Interviewer: The target is a DUF4363 family protein from Bacillaceae: MLKRLFQIMVIMSLITGCSATKETKETFHDQLSQLELSVNTGDWKQAKEQVKKIKKQYDRDLWKMQLLGEDNVYDMIPTSINQLKAAVKTQNRDEIIKQMETIKSYLSAIFGNQNK

The starting binder is this nanobody, numbered sequentially along its chain: DVQLVESGGGSVQAGGSLRLSCAASGRTSSIRYMAWFRQAPGKEREFVVAILLSSGSASYADSVKGRFTISVDNAKDTVYLQMNSLKPEDTAVYYCAADGSGSFRLEEYAYWGLGTQVTVSS

Folding the sequences together gives this model.
């Protein structure tokens, strides 16, 4: 009985860990899509707030990316977020799209390594 | 292909409310955004609101903020536009659009409904 309870707890922890990583990737993609909506509708006040949310999400989830072990990828994300912040401030749509796609690419690289 | 069918248009007095619906059918699984546009007589078609179907997040034109609310059903194929505190300036044909980038630019949407008339009397 106790061995089975420990086995269930270990399995639940692994499932929870995989779900949390998937949830993190989906949360970032959803926040980038919300930024895309704000920018494409010209709602620059909302776009500025959305960039702040993306930064906070990165800071909150950085430890998860560090556990995945790809330091040259996750260290590049803050640079792209800073460029995104500047581009939103100047309403530079082309640069916003570029940095959004760059961040998506980094997220794919981080979570693709996880699937090995 | 995707087909969009608007409904719920009609006539109301100023200060009244209407609720529009837009039902999407066909190959809807790739649609990420839906939008409402409107066209008053003699004017260009103008943006009203866009919604990200996955989250229900929306962005409104300044002229309708606080008065209009968009929502999406659980199946992510029908959007609703609740229009409150209607003004004579809201009189227009309202068009549903899909398969755009959530943009205010009408040329970025591939699919359009035929429109539903909203008339607001003073």
């Amino acid at each position: 009985m106790l061995k089975r309870l420990f086995q269930i707890m270990v399995i639940m922890s692994l499932i929870t860990g995989c779900s949390a990583t998937k949830e993190t990737k989906e949360t970032f993609h959803d926040q980038l899509s919300q930024l895309e909506l704000s920018v494409n509708t010209g709602d620059w006040k909302q776009a500025k707030e959305q960039v702040k949310k993306i930064k906070k999400q990165y800071d909150r989830d950085l430890w998860k990316m560090q556990l995945l072990g790809e330091d040259n990828v996750y260290d590049m994300i803050p640079t792209s977020i800073n460029q995104l912040k500047a581009a939103v401030k100047t309403q530079n749509r082309d640069e916003i799209i570029k940095q959004m796609e760059t961040i998506k690419s980094y997220l794919s690289a981080i979570f693709g390594n996880q699937n090995k | 292909d995707v087909q969009l069918v608007e409904s719920g248009g009609g006539s109301v007095q100023a200060g009244g409310s209407l609720r529009l619906s837009c039902a999407a059918s066909g190959r809807t699984s790739s649609i990420r955004y839906m939008a409402w546009f409107r066209q008053a007589p003699g004017k260009e078609r103008e943006f009203v609101v866009a919604i990200l179907l996955s989250s229900g997040s929306a962005s409104y034109a300044d002229s309708v903020k606080g008065r209009f609310t968009i929502s999406v059903d659980n199946a992510k194929d029908t959007v609703y536009l609740q229009m409150n505190s209607l003004k004579p300036e809201d009189t227009a044909v309202y068009y549903c659009a899909a398969d755009g980038s959530g943009s205010f630019r009408l040329e970025e949407y591939a699919y359009w409904g035929l429109g539903t008339q909203v008339t607001v009397s003073s």

Designer: All structures here are computed, and each swap's effect is inferred from a prediction rather than measured.

Interviewer: Would L52T/F104H, in the binder's CDR2 and CDR3 loops, be a step backward?

Designer: Yes, predicted binding worsens sharply, so the start remains our baseline. L52 rests against target S33 and Q34, while F104 touches target T41 and makes a backbone hydrogen bond with N40. After the swaps, no reliable binding pose emerges. Lost hydrophobic surface may be why, but neither swap can be blamed alone.

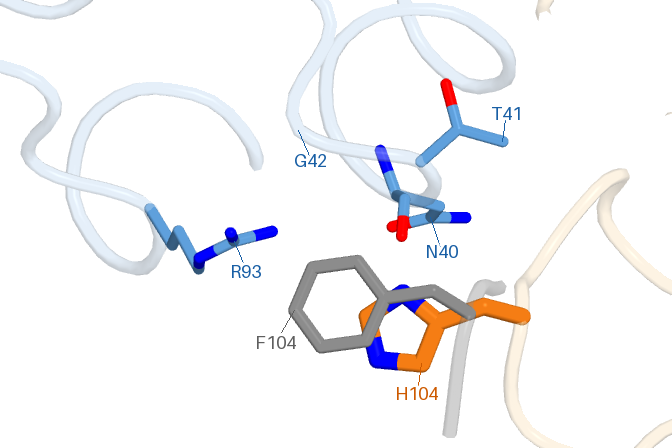
F104H beside target N40, T41, G42 and R93, with the old side chain gray, the new one orange and target residues blue. Here and below, any dashes link polar atoms that lie close in one sampled model; the description keeps to bonds found in a majority of the models.

Interviewer: True or false: relative to the baseline, G102Y in CDR3 would favor binding.

Designer: False; it is predicted to disfavor binding strongly, and is dropped. The glycine only grazes target L37, N40 and T41, and with tyrosine the binder has no convincing placement. The ring may not fit, or the loop may need glycine's flexibility.

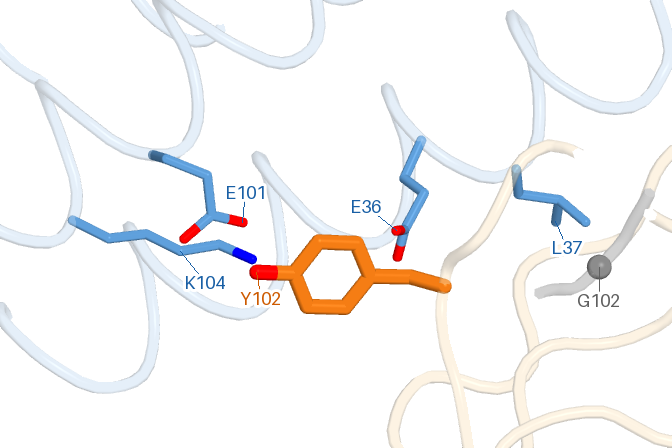
G102Y laid onto the earlier design's pose, with target E36, L37, E101 and K104.

Interviewer: Does E107L, also in CDR3, help or hurt?

Designer: Neither, in the prediction, so E107 stays. The glutamate has no stable partner, whereas leucine lies against target N40 and R93. The pose shifts, giving binder F104 new packing, but binder S57 loses target Q34 and binder K65 loses its salt bridge to target D43. The gains and losses may cancel.

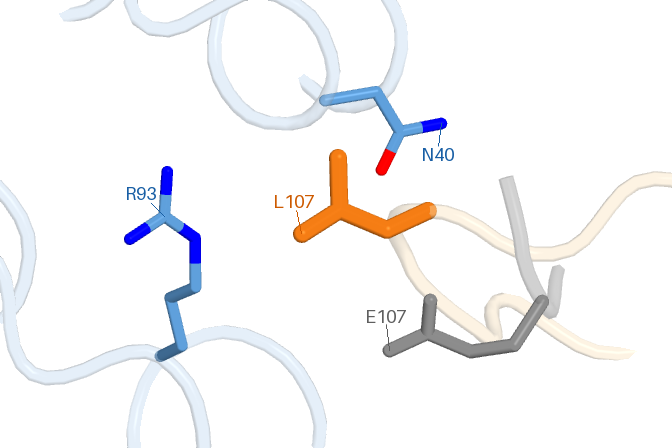
E107L with target N40 and R93, the old binder laid onto the new pose.

Interviewer: Real talk, is S101F in CDR3 bad news for binding?

Designer: No, the predicted news is neutral, and the baseline stands. Both residues hydrogen-bond to target N40 through their backbone, which may be why the side chain matters little. Elsewhere, a salt bridge forms between binder E108 and target R93, while binder K65 loses its own to target D43.

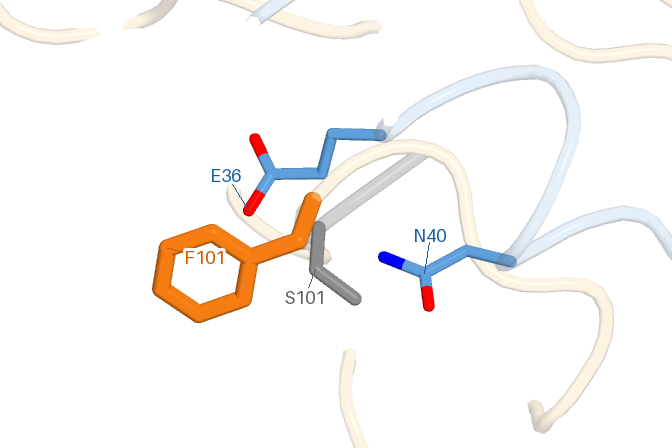
S101F with target E36 and N40.

Interviewer: Would S57H in CDR2 set the binder back?

Designer: No, it is predicted to stand still, so the swap isn't kept. Serine touches and hydrogen-bonds to target Q34. Histidine still touches Q34 but bonds to target Q46 instead, apparently an even trade.

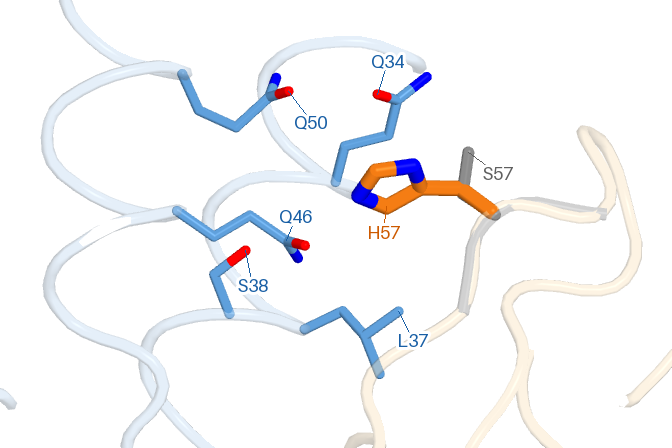
S57H with target Q34, L37, S38, Q46 and Q50.

Interviewer: True or false: Y33F/S101P, in CDR1 and CDR3, would improve on the baseline.

Designer: False; predicted binding falls steeply, and both are discarded. Binder Y33 leans on target L37 and hydrogen-bonds to E36 and the backbone of S33, while binder S101 bonds to target N40. The variant has no dependable pose. Phenylalanine lacks tyrosine's hydroxyl, and proline constrains the backbone and removes its amide hydrogen, so either could be responsible.

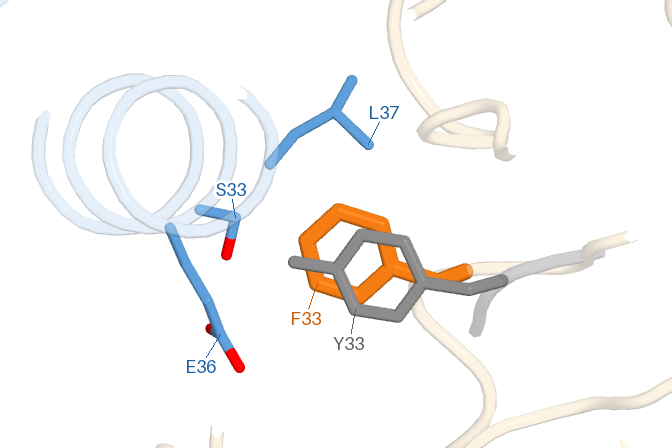
Y33F with target S33, E36 and L37.

Interviewer: Does S57F help or hurt?

Designer: It helps predicted binding and becomes the baseline. Serine's hydrogen bond to target Q34 gives way to a ring lying across Q34, L37 and Q46, and that broader packing plausibly explains the gain. The pose also shifts: binder A50 meets target L37, binder F104 leaves target T41 and reaches L32, and the backbone of binder G102 bonds to target K104. Binder Y33 and S101 lose their bonds to target S33 and N40, respectively.

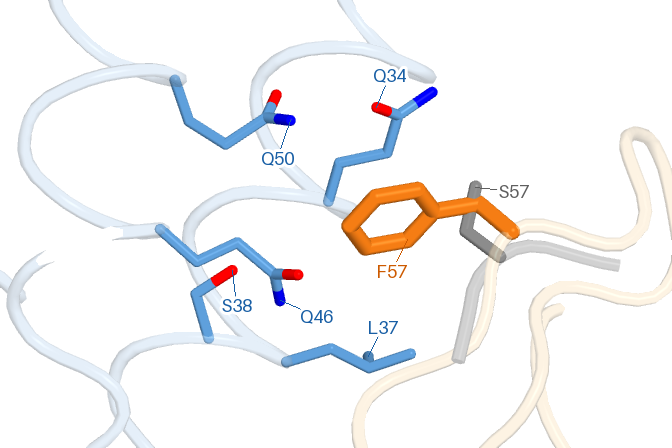
S57F with target Q34, L37, S38, Q46 and Q50.

Interviewer: Frankly, is S55T in CDR2 bad news?

Designer: No, good news: predicted binding rises, and the swap is kept. Serine merely brushes target D30 and Q34, whereas threonine presses against D30 and hydrogen-bonds to Q34. Its extra methyl group may add packing while orienting the hydroxyl. Binder Y33 also settles against target S33 and regains its bond to that backbone.

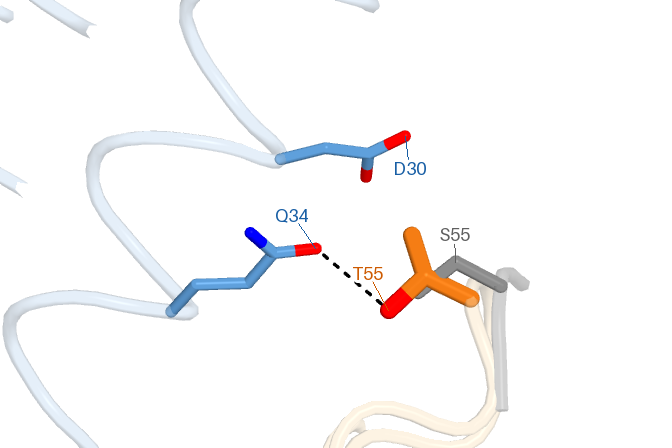
S55T with target D30 and Q34.

Interviewer: Would F104W be a step backward?

Designer: No, more like standing still for predicted binding, so F104 stays. By now the phenylalanine sits against target E36, M100 and E101, with a backbone hydrogen bond to E101. Tryptophan loses that bond but also reaches target L32, S33 and K104. Touching more of the target isn't automatically an improvement.

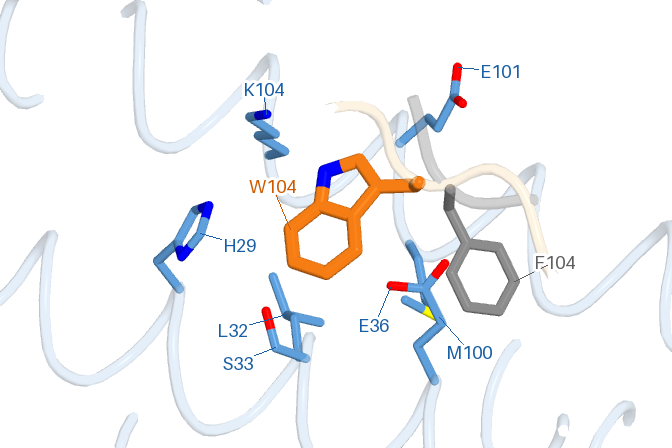
F104W with target L32, S33, E36, M100, E101 and K104.

Interviewer: True or false: A50W in CDR2 would favor binding.

Designer: False; modelled binding is far worse, and alanine stays. It sits just within reach of target L37, and with tryptophan no trustworthy pose is found. The likely reason is too little room for a large double ring.

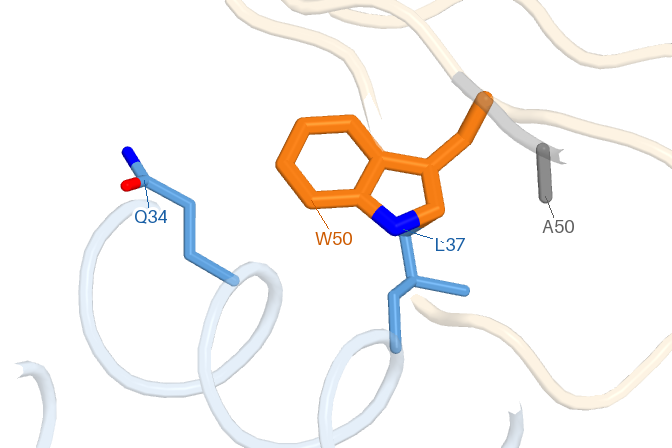
A50W with target Q34 and L37.

Interviewer: Does R105L in CDR3 help or hurt?

Designer: It helps in the prediction, and joins the baseline. Arginine offers just a backbone hydrogen bond to target E36. Leucine nestles among target E36, V39, N40 and I97, with a backbone bond to R93. A nonpolar side chain probably suits V39 and I97, and avoids a positive charge near R93. Meanwhile, binder F104 gains target N40 but loses M100 and its bond to E101, and binder R32 loses its bond to target S33.

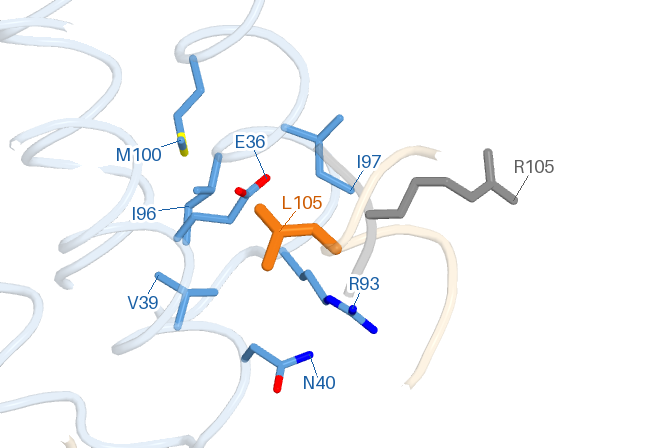
R105L with target E36, V39, N40, R93 and I97.

Interviewer: Real talk, is Y33A/L52T bad news for binding?

Designer: Yes, predicted binding suffers badly, so neither is kept. Binder Y33 covers target S33, E36 and L37, hydrogen-bonding to S33 and E36, while binder L52 covers target S33 and Q34. With both shortened, the binder can't be placed reliably. Lost packing along this helix is a plausible cause, though each swap's share is unknown.

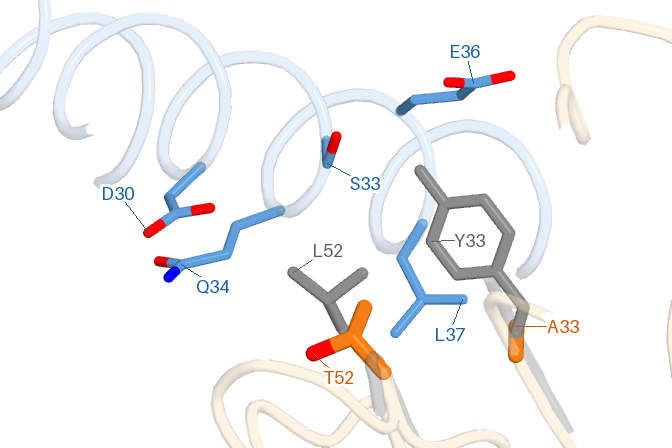
Y33A/L52T with target D30, S33, Q34, E36 and L37.

Interviewer: Would G102Y be a step backward from the present baseline?

Designer: Yes, predicted binding worsens, and glycine stays. Neither residue holds a lasting contact with the target here, so the contacts don't explain it. An effect on loop shape would fit both steps with this swap, but that is an inference.

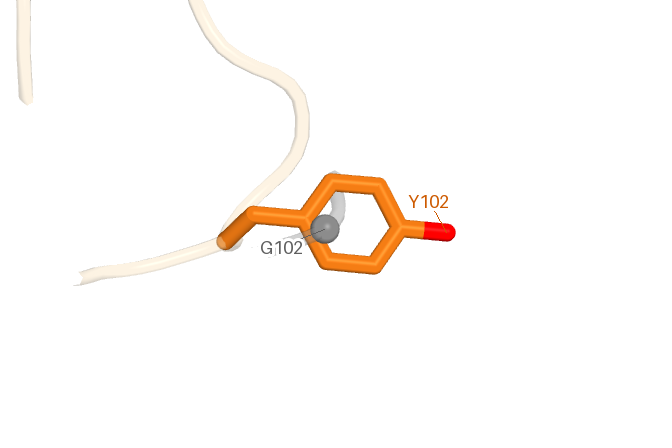
G102Y, with no target residue close enough to be drawn.

Interviewer: True or false: relative to the baseline, F57A would favor binding.

Designer: False; it is expected to weaken binding greatly, so F57 remains. The ring now lies against target Q34, Q46 and Q50, and the alanine variant has no clear pose. Glutamines are polar, but their methylene groups and flat amides offer surfaces for a ring, which a lone methyl presumably can't span.

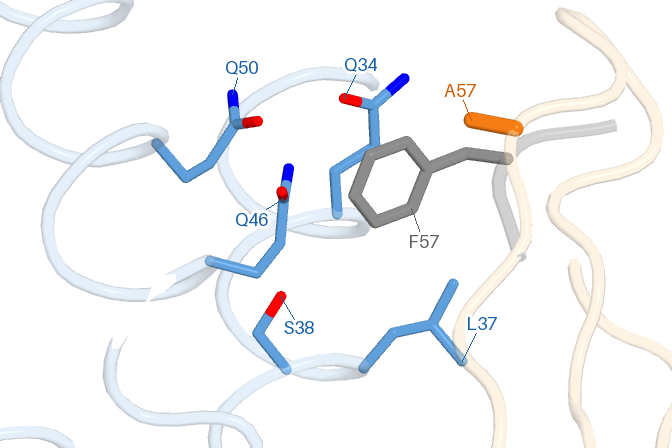
F57A with target Q34, L37, S38, Q46 and Q50.

Interviewer: Does S59A/F104L, in CDR2 and CDR3, help or hurt?

Designer: It helps predicted binding, and both swaps carry forward. At binder position 59, alanine gives up serine's hydrogen bonds to target T41 and Q46, still touches T41 and adds L37. At 104, leucine keeps target E36 and N40 but lets go of L37. Binder S103 gains a hydrogen bond to target E36, and binder L52 and L105 gain packing against target D30 and R93, respectively. Smaller side chains may let the loops seat more closely, but the credit belongs to the pair.

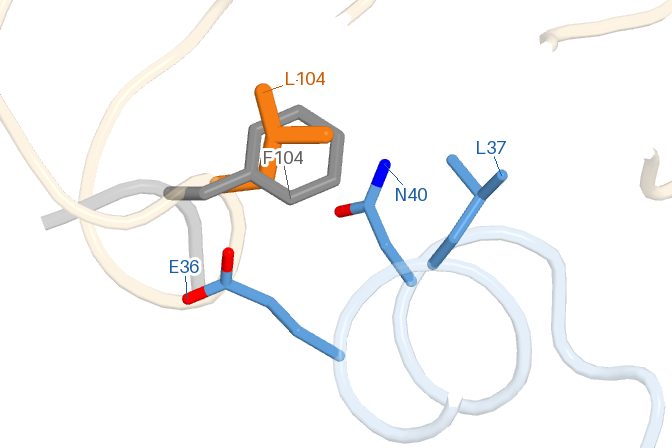
F104L with target E36, L37 and N40.

Interviewer: Plainly, is F57S bad news?

Designer: Yes, predicted binding drops steeply, and the baseline holds. Without the ring against target Q34, Q46 and Q50, no credible pose remains. Serine is tolerated here in the starting design, so the rearranged interface seems to have come to depend on the ring.

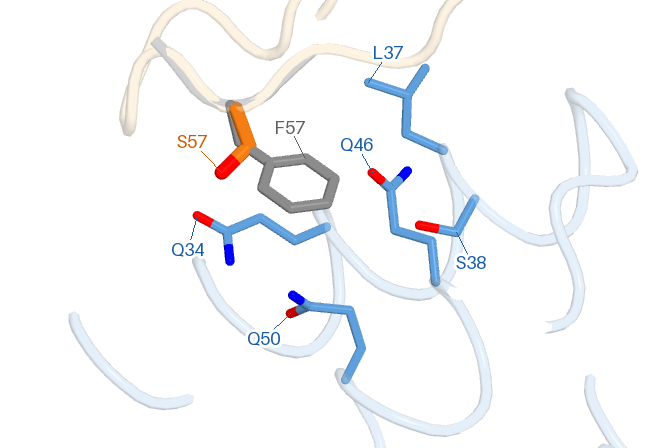
F57S laid onto the earlier design's pose, with target Q34, L37, S38, Q46 and Q50.

Interviewer: Which design comes out best overall?

Designer: The one carrying S55T/F57 and the later retained swaps, in full S55T/S57F/S59A/F104L/R105L. It has a confidently modelled interface and is predicted to bind far better than the start: DVQLVESGGGSVQAGGSLRLSCAASGRTSSIRYMAWFRQAPGKEREFVVAILLSTGFAAYADSVKGRFTISVDNAKDTVYLQMNSLKPEDTAVYYCAADGSGSLLLEEYAYWGLGTQVTVSS

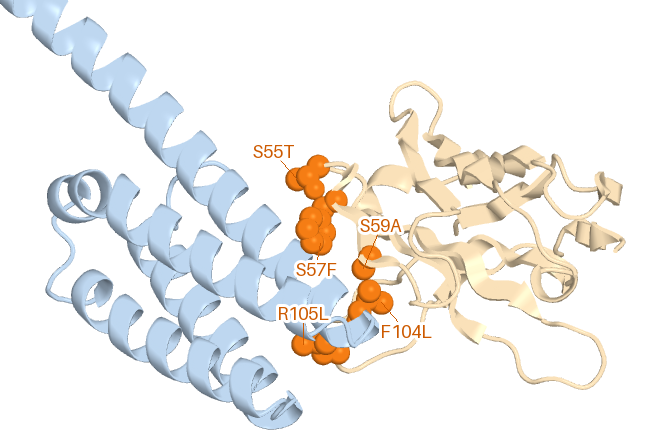
The whole final complex, with the target pale blue, the binder pale orange and side chains that differ from the start as orange spheres.

Interviewer: So what does this target want from a binder?

Designer: The predictions favor close packing on its helices, supported by polar bonds. In CDR2, that means an aromatic ring at 57 against target Q34, Q46 and Q50, threonine at 55 against target D30 and Q34, and a small residue at 50 beside target L37. In CDR3, they favor leucine at 105 against target V39 and I97. Alanine at 59 and leucine at 104 are favored together.

The best design also keeps binder Y33 and L52 on the helix around target S33, hydrogen bonds from binder S54 and S103 to target D30 and E36, and salt bridges from binder R32 and K65 to target E36 and D43. Its framework F47 rests on target T41.

The predictions argue against bulky rings at binder positions 50 and 102, against shrinking F57, and against the paired swaps that alter Y33 or L52. Changes at 101 or 107, or a larger ring at 104, bring no predicted benefit where tried, so fit appears to matter more than added size.